The target is an FHA domain-containing protein from Microbacterium.

Target sequence: MTIRSLPPAAPVSLGAGARVLAVLTWDDGSRIAVYGPALCGRNPAAEWGLASIPVRDETLSLSRTHFEIGGDAAGAWIADRHSMNGTVLVRDGGRHPLVAGLPTTLRAGDRLELGDRTAVVGIGS

Starting minibinder: MSEELMRELMEVAQRYARYGFVMLHEDSATGKFVLIVAKPGPELKPIAYEVESREQAERVLREFFQ

Predicted structure:
């Protein structure tokens, strides 16, 4: 996986406990610990204040910019970025397609389905 | 090898995340750990550093953010 240039950080509390927002464990075993807001996809757009998390997508099932992950006082959240195939959150045995542009709070153990890729969410202490 | 190092690197990254962008990536295909860092400001220039130890990660982050 090729490391890409990162956009500048949005004004977020970089010193608010300095905790990890989420750890995404992908279906191939790769892990990404995210400490600030980020865009995720096959080849994410460069946007001011957002990190870019490229995801391997050999079947071309993900959008270039697929979802955004961020954090607030309630914890980490995810928002679909109008992806072609959508983002589905699997929680407690239920499948919840995300509404594009609407943040949804993440919980530890959530599974994200995006095209042919999946990731399990870990939430930092 | 990867679980203990991941934990150690996450602890180091957490200490430095207050100074700017920090992200930690473990690539399962290569087994490599990469720190992606950038200073806050109008001109973002992120830099990726491959790291193999807590000591190396501490040195990289200290130098980048000082």
């Amino acid at each position: 996986m090729t490391i890409r240039s990162l956009p500048p950080a949005a004004p977020v509390s970089l010193g608010a406990g300095a905790r990890v927002l989420a750890v995404l464990t992908w279906d191939d075993g790769s892990r990404i610990a995210v400490y600030g807001p980020a865009l995720c996809g096959r080849n994410p757009a460069a946007e001011w204040g957002l990190a870019s998390i490229p995801v391997r997508d050999e079947t071309l099932s993900l959008s270039r910019t697929h979802f955004e992950i961020g954090g607030d006082a309630a914890g980490a959240w995810i928002a679909d970025r109008h992806s072609m195939n959508g983002t589905v959150l699997v929680r407690d045995g239920g499948r919840h397609p995300l509404v594009a542009g609407l943040p949804t709070t993440l919980r530890a153990g959530d599974r994200l389905e995006l095209g042919d890729r999946t990731a399990v969410v870990g939430i930092g202490s | 090898m990867s679980e203990e190092l991941m934990r150690e690197l996450m602890e180091v990254a957490q200490r430095y995340a207050r100074y700017g962008f920090v992200m930690l990536h473990e690539d399962s295909a290569t087994g490599k750990f990469v720190l992606i860092v950038a200073k806050p400001g109008p001109e973002l220039k992120p830099i990726a550093y491959e790291v193999e130890s807590r000591e190396q990660a501490e040195r990289v982050l200290r130098e980048f953010f000082q």

Every structure and binding effect described here was predicted by computation, and none was measured.

The first mutant, F21V with L24W, D27L and L44F, was predicted to lose much of its affinity. It had no reliable pose, so the cause was hard to locate. Of these binder residues, only L24 had been firmly engaged, pairing its backbone with target A33, while F21 had just grazed target P37 and A51.

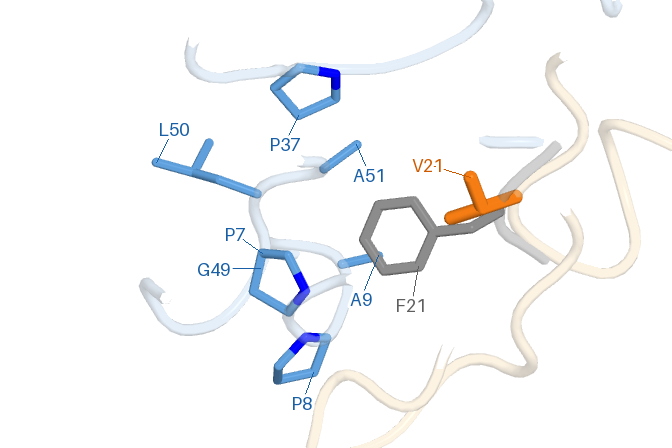
F21V laid onto the earlier design's pose near target P37, L50 and A51, with the old side chain gray, the new one orange and target residues blue. The close-ups each come from a single predicted structure, whose polar contacts are dashed; the text follows the consensus of the predictions, so the two can differ.

The predicted affinity of the S2N, A17G mutant came out behind the starting design, again without a dependable pose. Binder S2 had scarcely reached target R31, but A17, in the first helix, had rested on target Y35. Glycine removes that methyl group and tends to loosen a helix, which made it the likelier culprit.

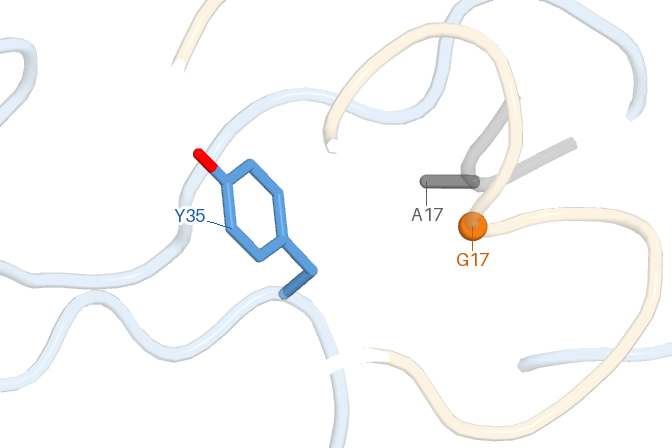
A17G beside target Y35.

The sequence containing A17G and E26D was modelled as binding far more loosely. Binder E26, on the first strand, had held target R31 through backbone pairing, packing and a salt bridge. Aspartate keeps the charge but has less reach, which may have compounded the loss at position 17, though the pose was too uncertain to tell.

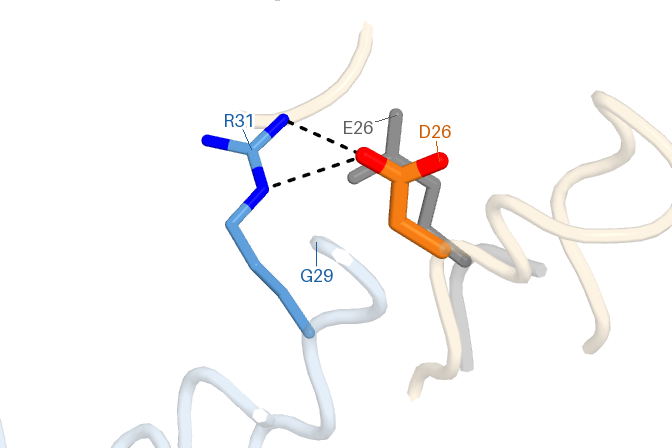
E26D with target G29 and R31.

Predicted engagement of the target waned with E26K and A48M, and no convincing complex emerged. Binder A48 had made no lasting contact, whereas lysine at 26 replaced the acidic partner of target R31 with a like charge, a plausible source of trouble.

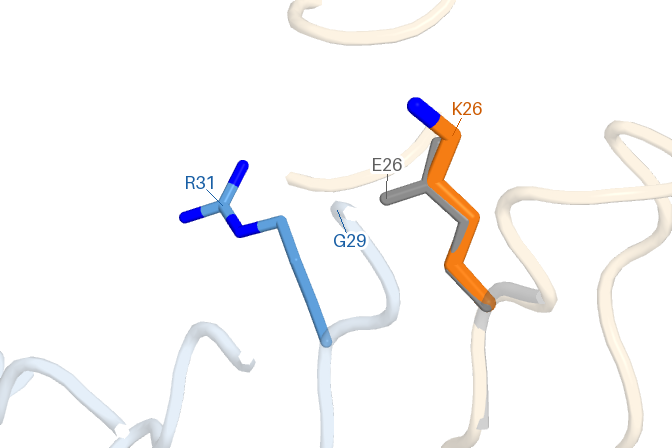
E26K with target G29 and R31.

The mutant combining E3Q, M6L, S28R and L44I lost a great deal of predicted affinity. Binder E3 had formed a salt bridge with target R31, M6 had lain against that arginine, and loop residue S28 had hydrogen-bonded to target D28 and S30. Disturbing so much around one site may have been costly, but the pose was unresolved and no single mutation could be blamed.

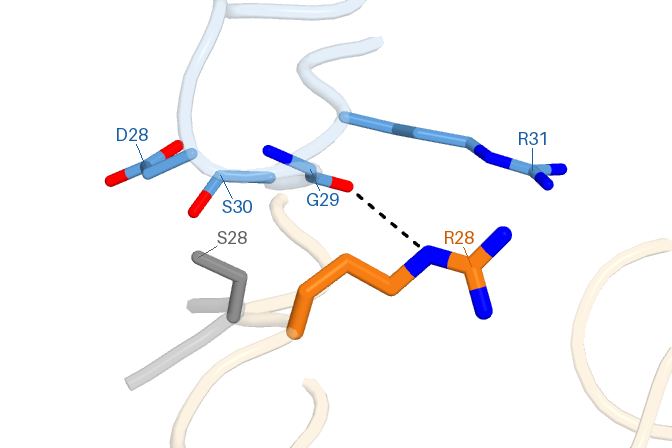
S28R beside target D28, G29, S30 and R31.

With A17L and G20V, computed affinity came out far behind, and the binder could not be placed with confidence. Leucine may have been too large for the spot alanine had filled against target Y35. Binder G20 had only brushed target L14, but valine could have strained the loop leading into the first strand.

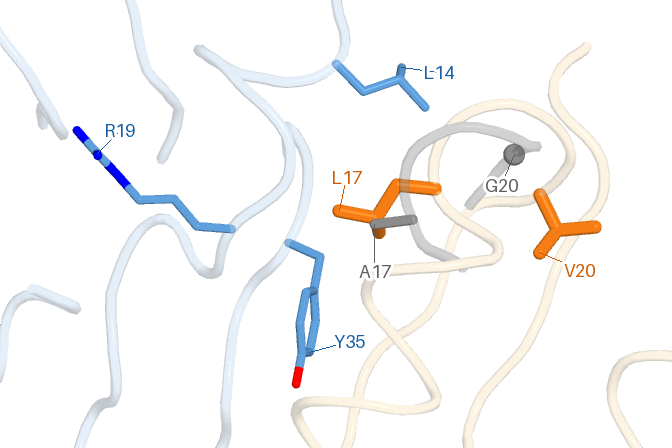
A17L and G20V near target L14, R19 and Y35.

The sequence containing S2R, R18E, H25I and E26Q was predicted to bind more loosely. Binder S2 and R18 had been peripheral, while H25 had leaned on target I32. Glutamine at 26 gave up the charge that paired with target R31, and arginine at 2 added a like charge nearby. Lacking a trustworthy pose, these remained suspicions.

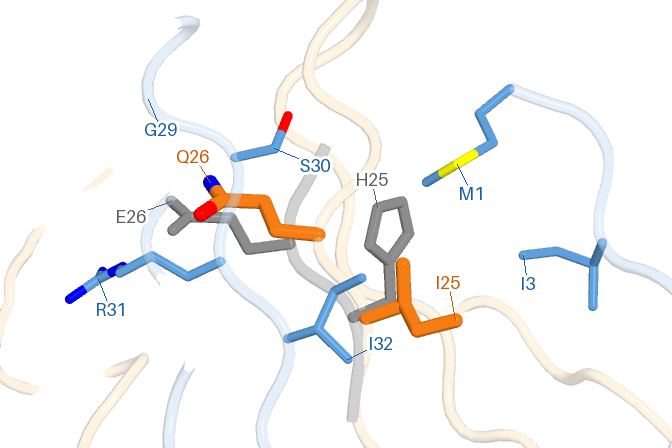
H25I and E26Q laid onto the earlier design's pose near target S30, R31 and I32.

Modelled engagement intensified greatly with Q14E and M23A, and this mutant replaced the starting design as the running best. In the binder's helix, E14 kept glutamine's contact with target R19, a suitable neighbour for an acid, but lost the one with Y35. On the strand, M23 had packed against target I32 and I53, and alanine only skimmed the surface. Meanwhile binder F21 settled onto target G36, A38 and I53. My reading was that removing the methionine let the phenyl ring seat itself, though the two mutations were not tested separately.

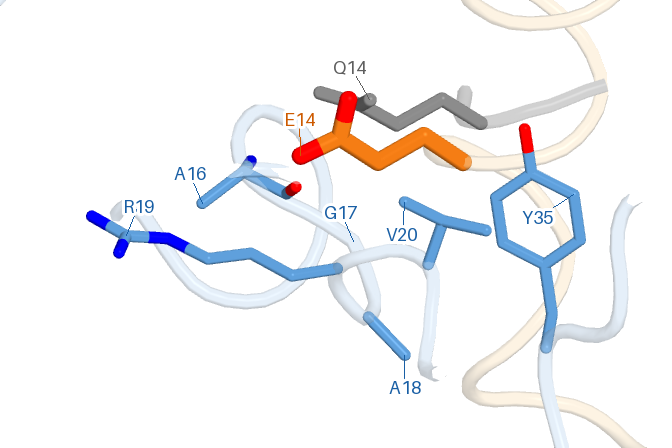
Q14E among target A18, R19, V20 and Y35.

The R15L, A17G mutant was predicted to lose affinity heavily against the new running best. Binder position 15 made no sustained contact as either residue, while glycine at 17 lost the packing on target Y35. That strengthened the suspicion that the alanine's methyl group mattered.

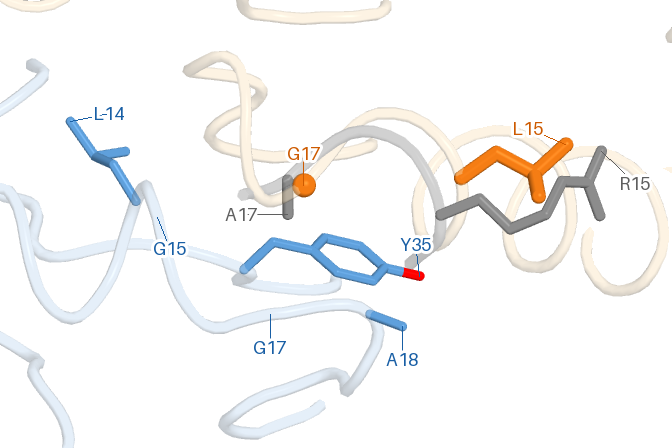
A17G and R15L near target L14, A18 and Y35.

The computed affinity of the L24W, I36W mutant came out far behind. Binder W24 kept the backbone pairing with target A33 and added contacts with R31, A33 and Y35, while W36, on the second strand, reached target I53 and P54. However, binder M10 came off target V23 and A33, and S28 lost its packing on target S30. The large rings apparently made their contacts at the expense of the existing fit.

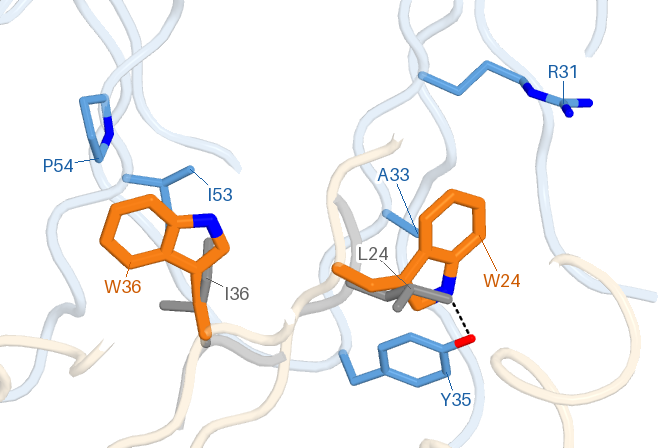
L24W and I36W with target R31, A33, Y35, I53 and P54.

The sequence containing M6W and L44M was predicted to bind more tightly, and both mutations were carried forward. Binder M6 had touched only target R31, whereas tryptophan spread across R31, I32 and A33, a stretch whose aliphatic surfaces suit a broad ring. In a binder loop, M44 lay on target G49 and L50 just as leucine had. Binder A23 gained target I32, although M10 lost target V23 and A33. The contacts pointed to W6 as the main contributor, without isolating it.

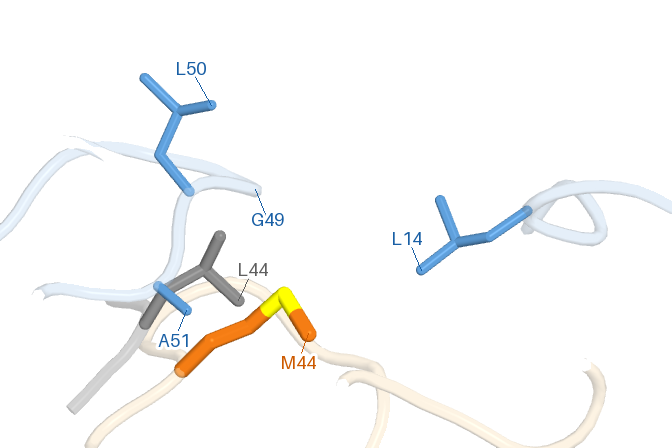
L44M beside target G49, L50 and A51.

Predicted engagement waned sharply with A17V and A23M. Binder V17 still met target Y35, but M23 left target I32 for A51 and I53. Binder F21 slid off target V34 and G36 toward P37 and G49, and E14 lost target R19. This fitted the idea that a long side chain at 23 competes with F21, although valine, a poor helix former, may have contributed.

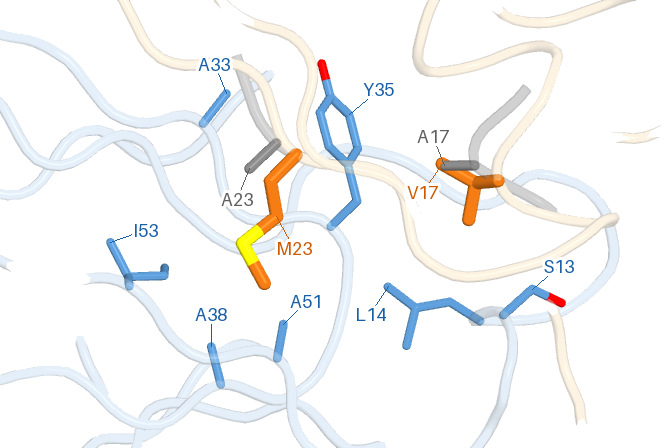
A23M and A17V with target Y35, A38, A51 and I53.

The V22W, I36M mutant suffered a large predicted loss of affinity. Binder position 22 kept its backbone hydrogen bond to target Y35, but the tryptophan packed on target G36, P37, L50 and A51 in place of the tyrosine, and binder M36 reached target I53. Binder M10 lost its hydrogen bond to target Y35, E14 lost target R19, and F21 lost target V34. Added bulk seemed again to have unseated established contacts.

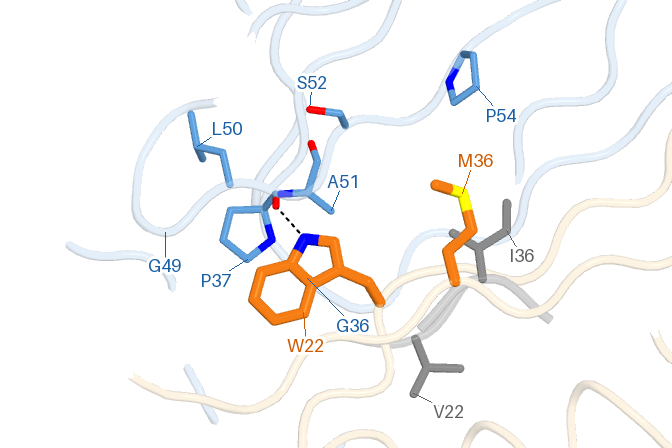
V22W and I36M near target G36, P37, L50 and A51.

For F21Y with H25N, modelled affinity came out far behind the running best, and the pose shifted. Binder F21 had covered target V34, G36, A38, A51 and I53, while tyrosine reached only G36 and P37, perhaps because its hydroxyl was unwelcome in that nonpolar patch. Binder N25 stayed on target I32, but W6 and A23 both left it.

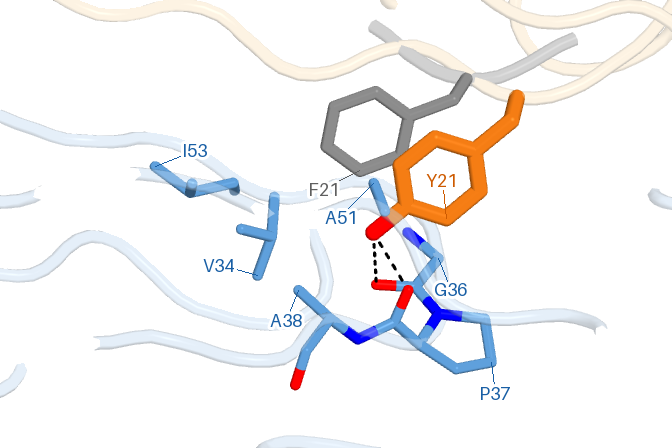
F21Y with target V34, G36, P37, A38, A51 and I53.

The sequence containing S2D, S28G, A29R and A48F was computed to bind more tightly and became the running best. Binder D2, like serine, hardly touched target R31. G28 kept the backbone hydrogen bond to target S30 but shed serine's other contacts. Two previously idle binder positions joined in: R29 formed a salt bridge with target E58 and lay against R56 despite the like charge, and F48, on the third strand, packed on target P54, as aromatic rings often do with proline. Binder M1 also reached target R31, and M10 regained target A33. Extending the edges of the interface probably helped, but the credit could not be divided.

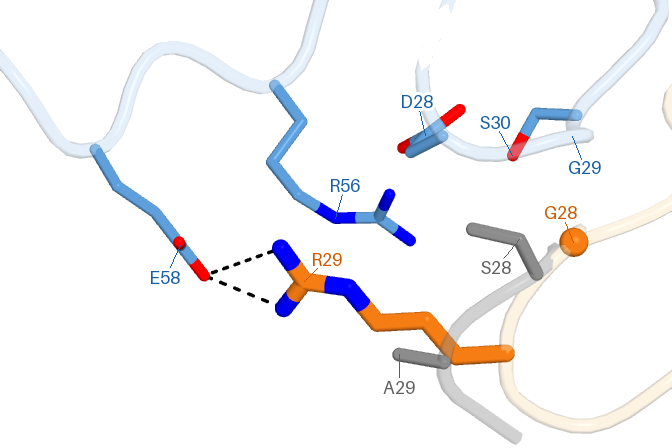
S28G and A29R with target D28, S30, R56 and E58.

Predicted engagement by the Y19W, A23E mutant waned steeply. Binder Y19 had only glanced off target P11, and tryptophan made no persistent contact. E23 traded target I32 for I53, bringing a charge to a nonpolar surface, and binder F21 again lost target V34 and G36. Since methionine had displaced F21 similarly, size may have mattered as much as charge.

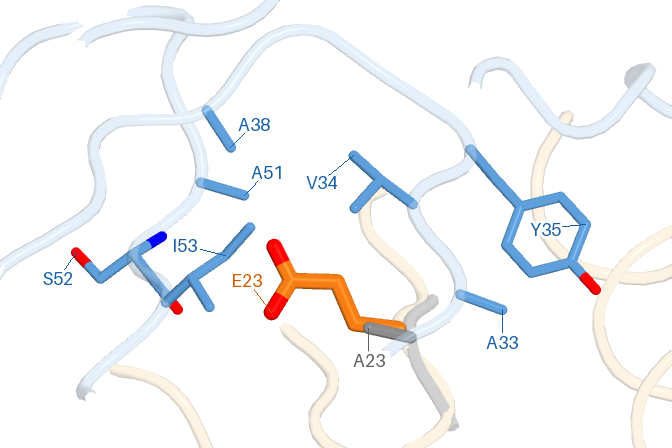
A23E near target V34, A38, A51 and I53.

The best design overall carried S2D, M6W, Q14E, M23A, S28G, A29R, L44M and A48F. It had a confidently modelled interface and was predicted to bind far better than the start.

Final sequence: MDEELWRELMEVAERYARYGFVALHEDGRTGKFVLIVAKPGPEMKPIFYEVESREQAERVLREFFQ

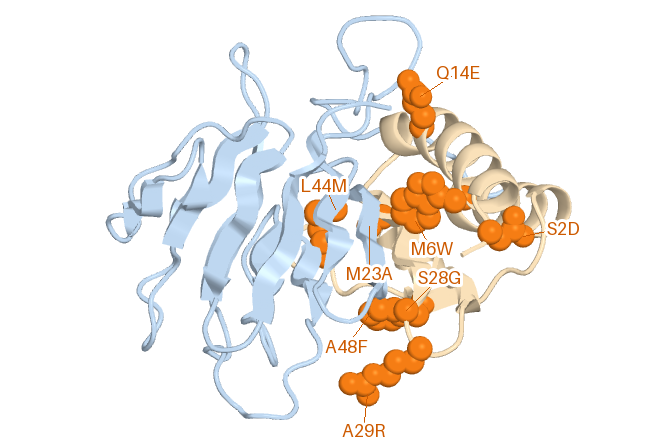
The final complex, with the target pale blue, the binder pale orange and the side chains that differ from the start as orange spheres.

Taken together, the predictions favored a binder strand whose V22, L24 and E26 paired backbones with target Y35, A33 and R31. Along that strand they favored phenylalanine at 21 on the nonpolar patch of target V34, A38, A51 and I53, alanine at 23 to leave it room, and histidine at 25 on target I32. In the binder's helix, the preferred residues were tryptophan at 6 over target R31 to A33, glutamate at 14 by target R19, and alanine at 17 against target Y35. Binder E3 and E26 supplied acids for target R31, while at the edges binder R29 met target E58, M44 lay on target G49 to A51, and F48 covered target P54.

The predictions disfavored long side chains at binder position 23, tryptophan at 22 or 24, added bulk at 36, and every replacement tried at 17, 21, 25 and 26. Since mutations always came in groups, these preferences were inferences, but the pattern was consistent: new contacts accompanied better predicted binding when the core stayed seated, and worse when its fit was disturbed.